Shaping a nanobody to a DUF306 domain

The surface our nanobody covers is a stretch of beta strands, with neighbouring loops and the C-terminal tail, on a DUF306 domain-containing protein from Branchiibius. All structures here are modelled, so every effect on binding is a prediction and not a measurement.

Target sequence: MTDGFKPYEEPTADVVGALNGRSFVSSTVTGHDLVADSSISLSFEDGRLAARPGCNNYSGPVAVTDGKIAWSGPAISTRMACSEELMAQDDWFSQLLTDGAELSVGDNALTLTAGDVTLEFSELQPQDEV

Starting nanobody: EVQLLESGGGLVQPGGSLRLSCAASGRISSSLRMAWFRQAPGKERELVSEIARGSPIRYADSVKGRFTISRDNSKNTLYLQMNSLKPEDTAVYYCNALAWVRGELGDYWGQGTLVTVSS

Co-folded model of the target and the binder:
């Protein structure tokens, strides 16, 4: 009887690979208040995430372990100045991914859950590009 | 790889207009964000306007109602229409793009174009 450790056998590629080429924007956030009229954007490519939680863009490799997505290496960021509230939102979201969040991926949706916080995202279609 | 080249800067009187262009090599339609920044002498570089995926177009408060950002994908060109120009708009204007290149997010900048608003 194998009692299982499969904590890191086929690590990141299957789940993160399914996200490659896809982009999402926050739709409903509970357990935390986003700055008014702001949103969180996510873009996945080749095992990396680029996130815009409010002000700056953060990018780095990500991995999913035991159903949780987290930064798996250093994330680098742009250095724009925005309001203190948006900059704090950046820090909050980047820390959430440093700690790890439960990941659920739907057909056109993505959900992150961390403690009492739930972030629901809707997928962006190709024609939503700027 | 994305390369950005600005043009359209110059000397203009207060109240005048200019249109800046940023020609991109590569596919700007795949970018996450394209933006105009400016830097006045002795000041930090600041965001003027941006187009970002999944977000409404954003403008700095100091330019709202006077500046309009737009993009022409058929020409791989980002524009900034600048109306009702004021002396405080004097700066070097930079085009900026964030885009995926071979699985990495690149942060690309042009060399800048000088705008001088003076009577």
């Amino acid at each position: 009887m194998t009692d299982g450790f499969k904590p890191y056998e086929e690590p990141t590629a299957d789940v993160v690979g399914a996200l490659n080429g896809r982009s999402f924007v926050s739709s409903t956030v509970t357990g935390h208040d986003l700055v008014a009229d702001s949103s969180i954007s996510l873009s996945f490519e080749d095992g990396r995430l680029a996130a815009r939680p409010g002000c700056n863009n953060y990018s780095g490799p990500v991995a999913v372990t035991d159903g949780k997505i987290a930064w798996s290496g250093p994330a680098i960021s742009t250095r724009m100045a925005c309001s203190e509230e948006l900059m704090a939102q950046d820090d909050w979201f980047s820390q959430l991914l440093t700690d790890g969040a439960e990941l659920s991926v739907g057909d056109n949706a993505l959900t992150l859950t961390a403690g009492d916080v739930t972030l629901e995202f809707s997928e962006l279609q190709p024609q939503d590009e700027v | 790889e994305v390369q950005l080249l600005e043009s359209g800067g110059g000397l203009v009187q207060p109240g005048g207009s200019l249109r800046l262009s940023c020609a991109a090599s590569g596919r700007i339609s795949s970018s996450l964000r394209m933006a105009w920044f400016r830097q006045a002498p002795g000041k930090e570089r600041e965001l003027v306007s941006e187009i970002a995926r999944g977000s409404p177009i954003r403008y700095a408060d100091s330019v709202k109602g006077r500046f309009t950002i737009s993009r022409d994908n058929s020409k791989n060109t980002l524009y900034l229409q600048m109306n009702s120009l004021k002396p405080e708009d004097t700066a070097v204007y930079y085009c900026n793009a964030l885009a995926w290149v071979r699985g990495e997010l690149g942060d690309y900048w042009g060399q800048g174009t000088l705008v001088t608003v003076s009577s």

Numbering is sequential along each chain and follows no antibody scheme. At the outset, the binder's CDR3 lays Trp100 across the target strands around Ser43 and Ala50. In its CDR2, Glu50 forms a salt bridge with target Arg52, while its framework Phe37 and Leu47 rest on target Met80. Every change is made in the binder, and each mutant is compared with the parent, the best design so far.

Problem: Is the R33T, W100K, G103R mutant likely to gain or lose affinity?

Solution: It is predicted to lose a great deal, and no reliable pose emerges. In the parent, CDR3 Trp100 hydrogen-bonds to target Ser43 and covers the surface from there to Ala50, whereas Arg33 in CDR1 and Gly103 in CDR3 only graze the target. Lysine cannot replace a broad aromatic face, which is a plausible cause, though three changes share the blame.

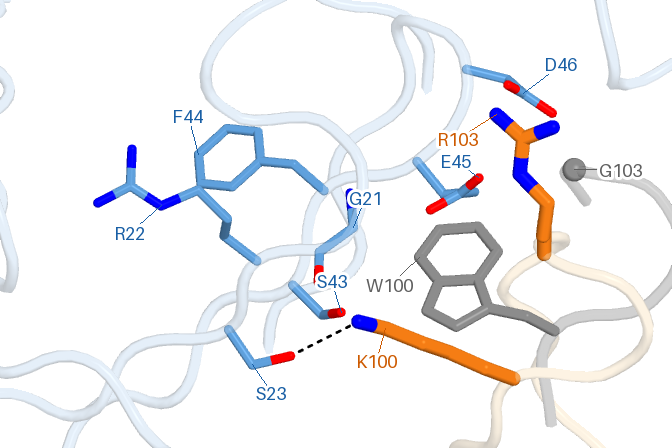
W100K and G103R near target Ser43, Glu45 and Asp46, with old side chains gray, new ones orange and target residues blue. These views use one predicted model apiece and draw its polar contacts as dashes; only those that persist from model to model count as bonds in the text.

Problem: Which better describes S55A with L105I, a stronger binder than the parent or a weaker one?

Solution: A far weaker one, by prediction, with no dependable placement. Alanine removes the hydroxyl with which CDR2 Ser55 bonds to target Arg52. Isoleucine moves a branch nearer the backbone where CDR3 Leu105 lies on target Ala50 and Ser59. Either could matter.

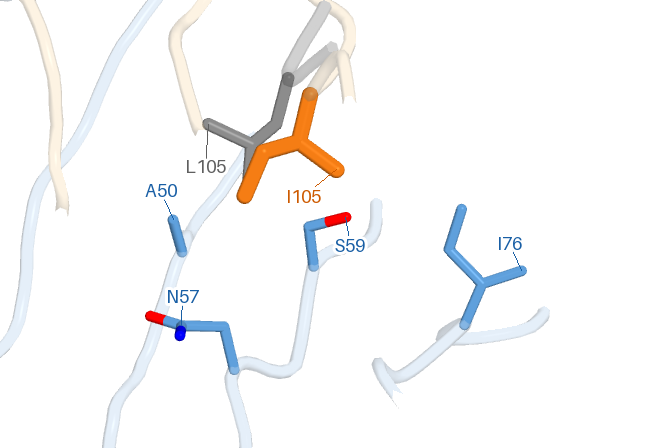
L105I beside target Ala50, Asn57, Ser59 and Ile76.

Problem: Relative to the parent, is E50D, I51V, G103L tighter or looser?

Solution: Much looser in the model, which cannot settle on a complex. The CDR2 changes shorten both Glu50, the partner of target Arg52, and Ile51, which touches target Val130. Aspartate keeps the charge but may lack the reach. Leucine also adds bulk to CDR3 near target Glu45 and Asp46, so the cause stays open.

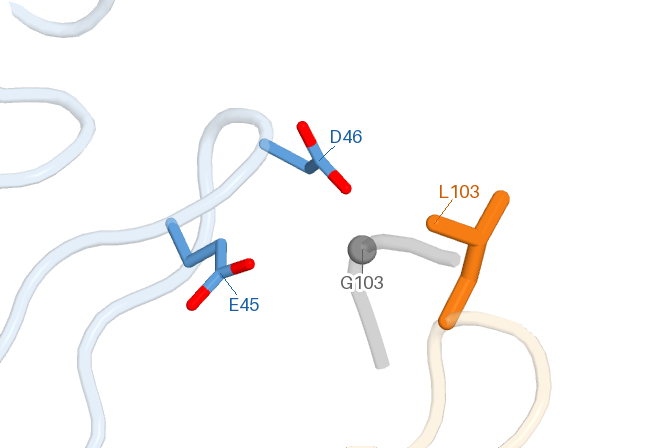
G103L next to target Glu45 and Asp46.

Problem: Should G103T with L105F gain affinity or lose it?

Solution: A large loss is expected, and the pose is uncertain. Both changes enlarge CDR3 side chains, at a glycine skirting target Asp46 and a leucine against target Ala50 and Ser59. Crowding or a distorted loop could be responsible.

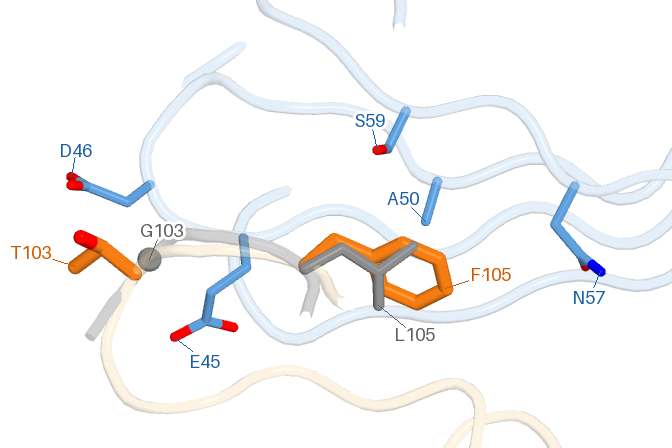
G103T and L105F with target Glu45, Asp46, Ala50 and Ser59.

Problem: Is R53L a stronger binder or a weaker one?

Solution: It is predicted to be stronger, and it becomes the parent. CDR2 Arg53 hydrogen-bonds to target Ser23, makes a backbone bond to target Ser41 and lies against target Leu124. Leucine keeps the Leu124 contact, while binder Met34 reaches target Val130 and the backbone of binder Gly54 bonds to target Ser39. A compact hydrophobic side chain seems to suit this spot better than a long charged one, even at the cost of polar contacts.

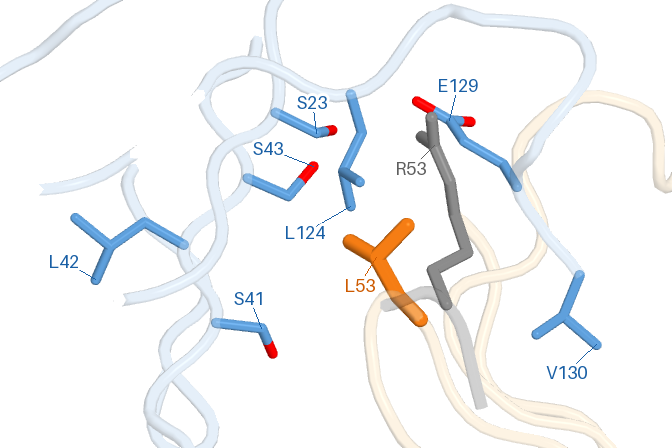
R53L among target Ser23, Ser41, Leu124 and Val130.

Problem: Does S55Q with L105A bind more tightly or more loosely?

Solution: More tightly, the model says, and both changes carry forward. Where CDR2 Ser55 bonds to target Arg52, the longer glutamine leans on that arginine and bonds to target Ser41 and to both side chain and backbone of Ser39. CDR3 Ala105 gives up most of the leucine's contact with target Ser59, and the recent Met34 and Gly54 contacts disappear. An amide, both donor and acceptor, suits a pair of serines and may explain the gain, but it is not tested alone.

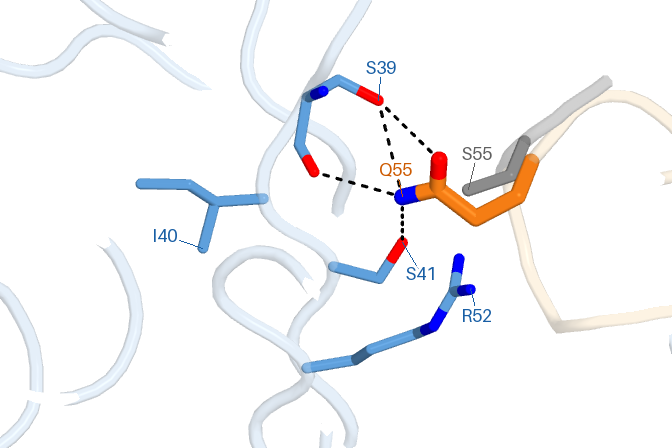
S55Q with target Ser39, Ile40, Ser41 and Arg52.

Problem: Is S31V with Q55L likely to gain or lose affinity?

Solution: It is predicted to lose heavily, leaving no credible pose. Leucine is about the size of Gln55 but cannot make its hydrogen bonds to target Ser39 and Ser41. That is a likely cost, although valine also replaces CDR1 Ser31, which sits against target Val130.

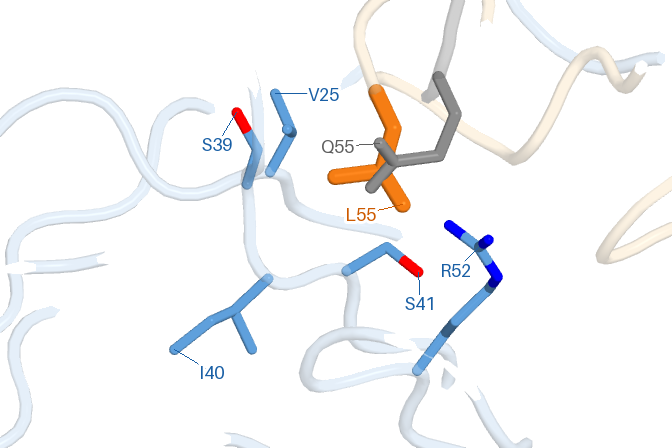
Q55L beside target Ser39, Ser41 and Arg52.

Problem: Which describes S30R with A52V, stronger or weaker?

Solution: Far weaker, as computed. Yet CDR1 Ser30 only brushes target Glu45, whereas arginine forms salt bridges with target Glu45 and Glu129 and hydrogen-bonds to Ser23, Ser43 and the Phe44 backbone. In CDR2, Val52 presses on target Arg52, which alanine hardly reaches. Binder Ser29 loses its bond to target Glu45, and binder Leu47 and Gln55 come off target Met80 and Arg52, respectively. These losses do not readily explain so large a drop.

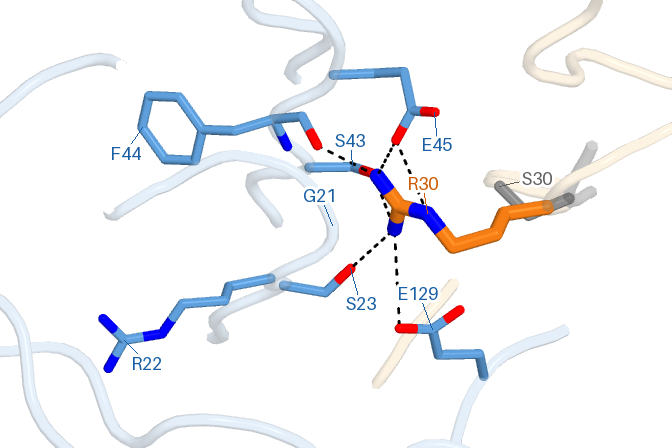
S30R with target Ser23, Ser43, Phe44, Glu45 and Glu129.

Problem: Is L53N with D107E tighter or looser than the parent?

Solution: Much looser by prediction, without a trustworthy complex. In the parent, Leu53 nestles against target Ser23, Leu124 and Glu129, while CDR3 Asp107 scarcely meets target Thr78. Losing the hydrophobic side chain is the likelier cause, though the two are not separated.

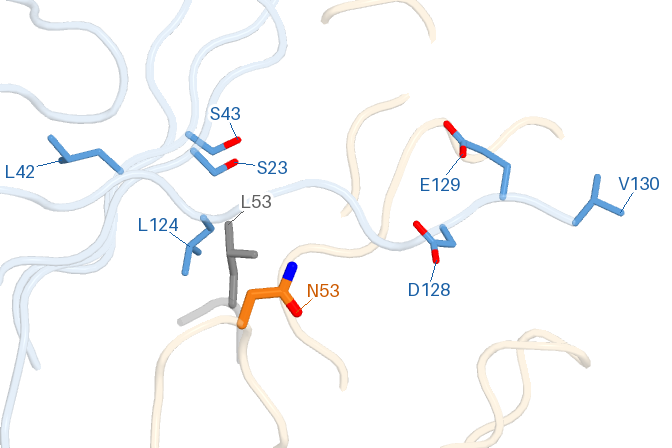
L53N among target Ser23, Leu124, Glu129 and Val130.

Problem: Will S30R, R33G, L98W gain or lose affinity?

Solution: Likely neither; predicted affinity holds, and the parent stays. Arg30 again pairs with target Glu45 and bonds to Ser23 and Ser43. CDR3 Trp98 extends the leucine's contact with target Asn57 to Ala50 and Ala51. However, Gly33 makes no lasting contact, and binder Ser29, Leu32 and Leu47 each lose one. Gains and losses may cancel.

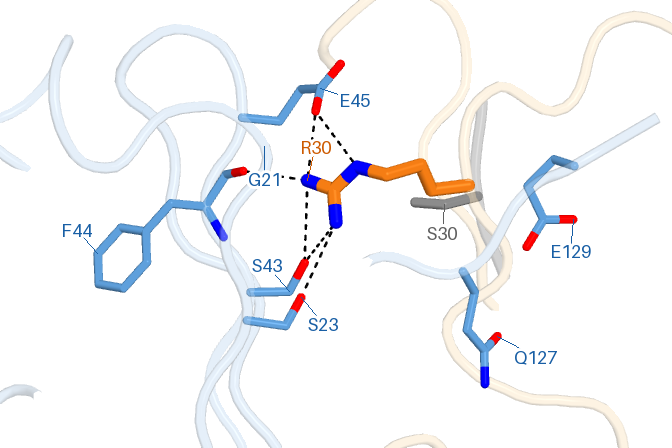
S30R near target Gly21, Ser23, Ser43, Glu45 and Glu129.

Problem: Is A52I with L53F the stronger binder or the weaker?

Solution: The weaker by a wide predicted margin, with no convincing pose. These CDR2 neighbours both grow, one beside target Arg52 and the other against target Leu124. They stay hydrophobic, so size or shape is the probable difficulty.

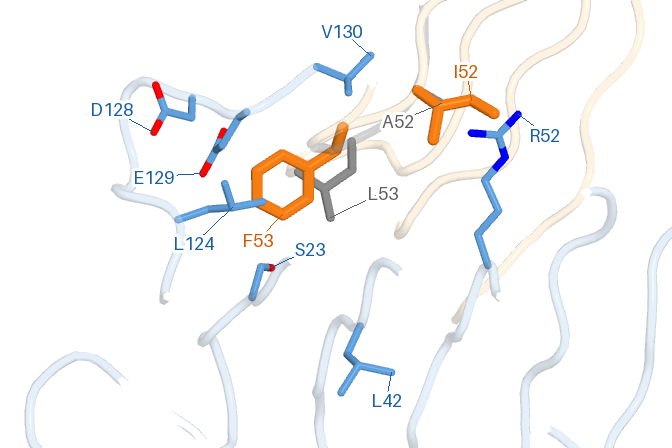
A52I and L53F laid onto the parent's pose, with target Ser23, Arg52, Leu124 and Val130.

Problem: Is A52V alone tighter or looser?

Solution: Far looser in the model, and its placement is unreliable. Here we can blame a single change. Ala52 only skims target Arg52 and Val130, so its contacts explain little; in this parent, a branched side chain may disturb how CDR2 sits.

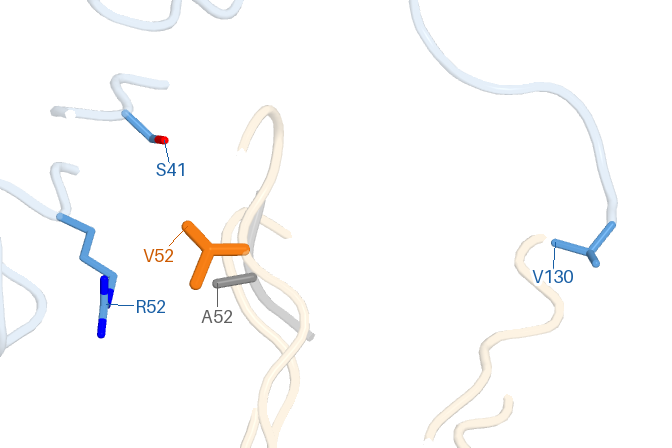
A52V with target Ser41, Arg52 and Val130.

Problem: Is S30R, R33G, A52V likely to gain or lose affinity?

Solution: A steep loss is predicted. Arg30 reaches target Glu45 but makes no bonds to the target serines, Val52 meets target Arg52, and Gly33 has no stable partner. In CDR3, Trp100 loses its bond to target Ser43 and Glu104 its salt bridge with target Arg48, suggesting a cost that spreads beyond the altered loops.

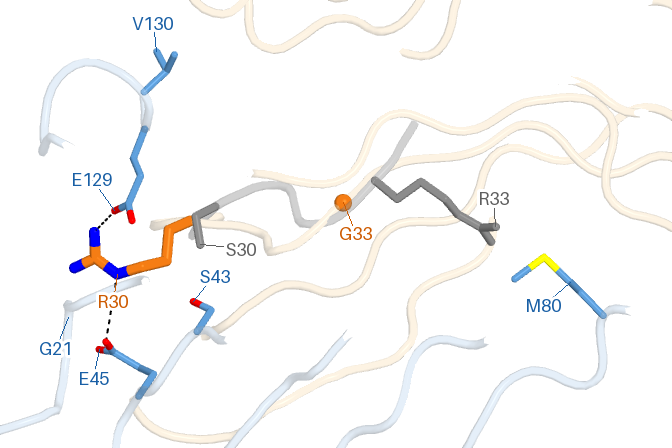
S30R and R33G with target Gly21, Ser43, Glu45, Met80 and Val130.

Problem: Which describes S29T with G103S, stronger or weaker?

Solution: Weaker, by prediction. Threonine in CDR1 loses the hydrogen bond from Ser29 to target Glu45. Ser103 touches target Asp46 and makes a backbone bond to target Arg48, but its neighbour, binder Glu104, no longer rests on that arginine. Binder Leu47 and Gln55 also lose contacts, so the new ones apparently fail to compensate.

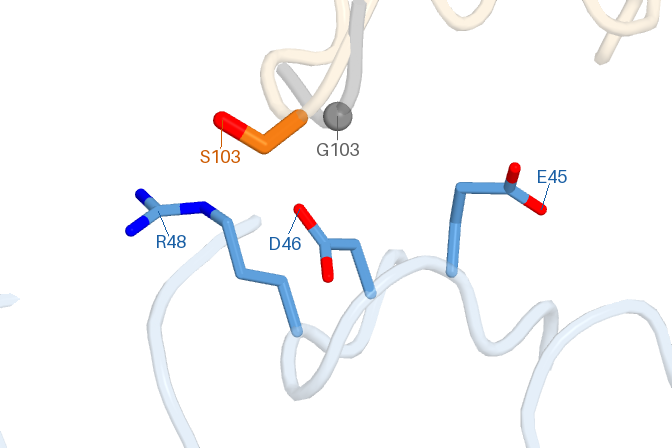
G103S beside target Glu45, Asp46 and Arg48.

Problem: Relative to the parent, is S30R, A52V, L98W tighter or looser?

Solution: Tighter, as modelled, and all three changes carry forward. Leu98 rests only on target Asn57, but tryptophan spreads over Asn57 to Ser59 and Ile76 to Thr78, and bonds to the backbone of target Tyr58. Arg30 engages target Glu45, Ser23 and Ser43, Val52 lies on target Arg52, and binder Leu32 gains contacts. Since S30R with A52V fares badly against the same parent, L98W makes the difference in this setting. A change that is costly alone, like A52V, can belong to a favorable combination.

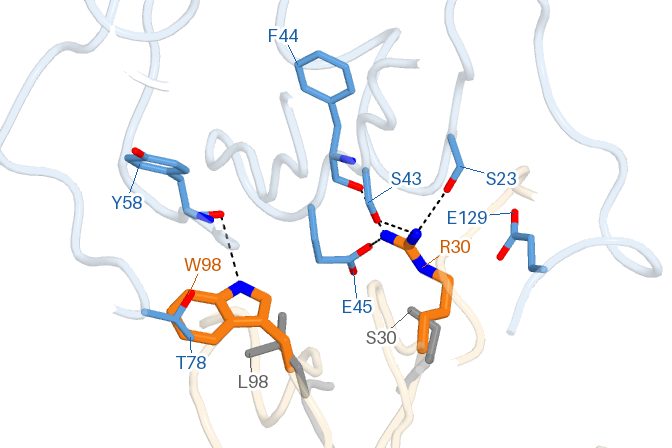
L98W and S30R with target Ser23, Ser43, Glu45, Tyr58 and Thr78.

Problem: Should W98S gain affinity or lose it?

Solution: It is expected to lose a lot. Serine offers a hydrogen bond to target Asn57 in place of the whole tryptophan footprint, and binder Ala105 loses its backbone bond to target Ser59. Small gains elsewhere do not make up for this, which suggests that the ring's broad coverage matters.

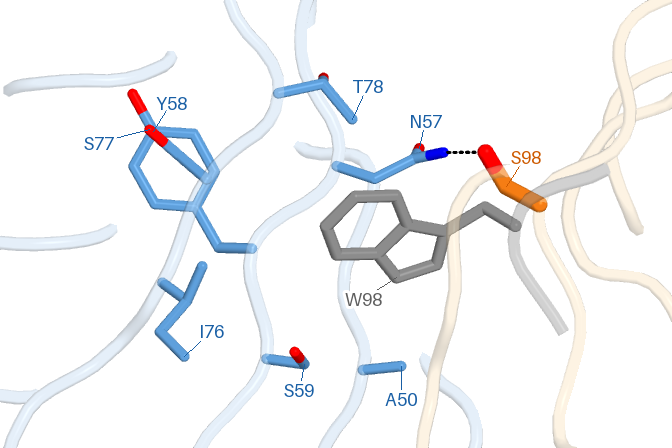
W98S with target Asn57, Tyr58, Ser59, Ile76 and Thr78.

Problem: Is I51V with L53Q a stronger binder or a weaker one?

Solution: A weaker one, in the model. Val51 still touches target Val130. Gln53 keeps target Leu124, Val130 and the backbone bond to Ser41, but loses Ser23 and Glu129, and binder Leu32 shifts away from target Ala51 and Arg52. A poorer fit at position 53 is plausible, though the valine may contribute.

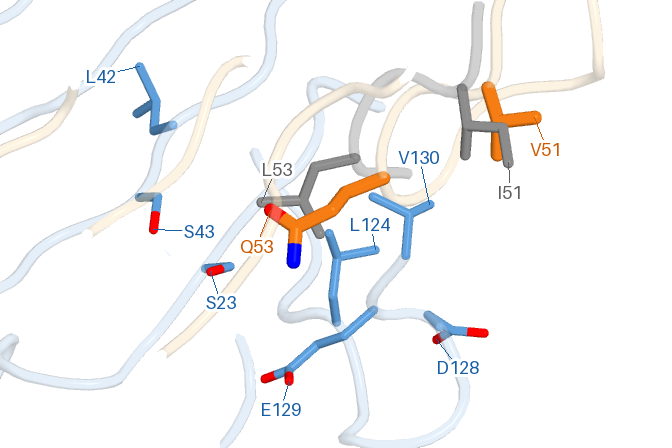
I51V and L53Q among target Ser23, Leu124, Glu129 and Val130.

The best design overall carries S30R, A52V, R53L, S55Q, L98W and L105A. It is predicted to bind far better than the start, with a confidently modelled interface.

Final nanobody: EVQLLESGGGLVQPGGSLRLSCAASGRISRSLRMAWFRQAPGKERELVSEIVLGQPIRYADSVKGRFTISRDNSKNTLYLQMNSLKPEDTAVYYCNAWAWVRGEAGDYWGQGTLVTVSS

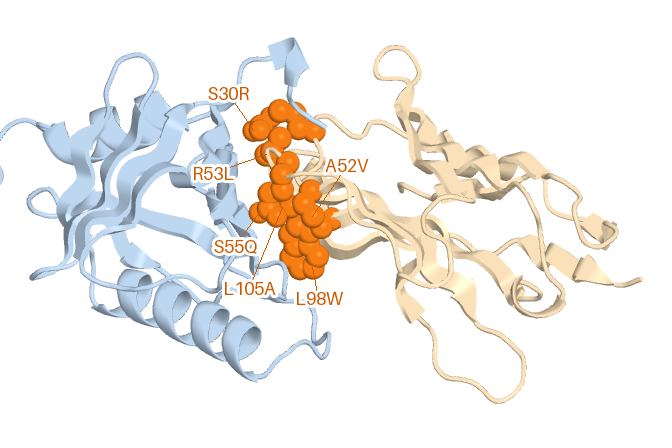
The whole final complex, with the target pale blue, the binder pale orange and side chains that differ from the start as orange spheres.

What does this target want? The predictions most directly favor two binder residues: tryptophan at 98, spanning target Asn57 to Ser59 and Ile76 to Thr78, and leucine at 53, against target Leu124. With less direct evidence, they favor tryptophan at 100 over target Ser43 and Ala50, glutamine at 55 for target Ser39 and Ser41, and glutamate at 50 for target Arg52. Arginine at 30 complements target Glu45, but it and valine at 52 improve on the parent only together and with Trp98.

The predictions argue against shrinking binder position 98 or enlarging 52 on its own. They also caution against asparagine, glutamine or phenylalanine at 53, nonpolar residues at 55, isoleucine or phenylalanine at 105, and replacing Gly103, although each of these is seen only alongside other changes.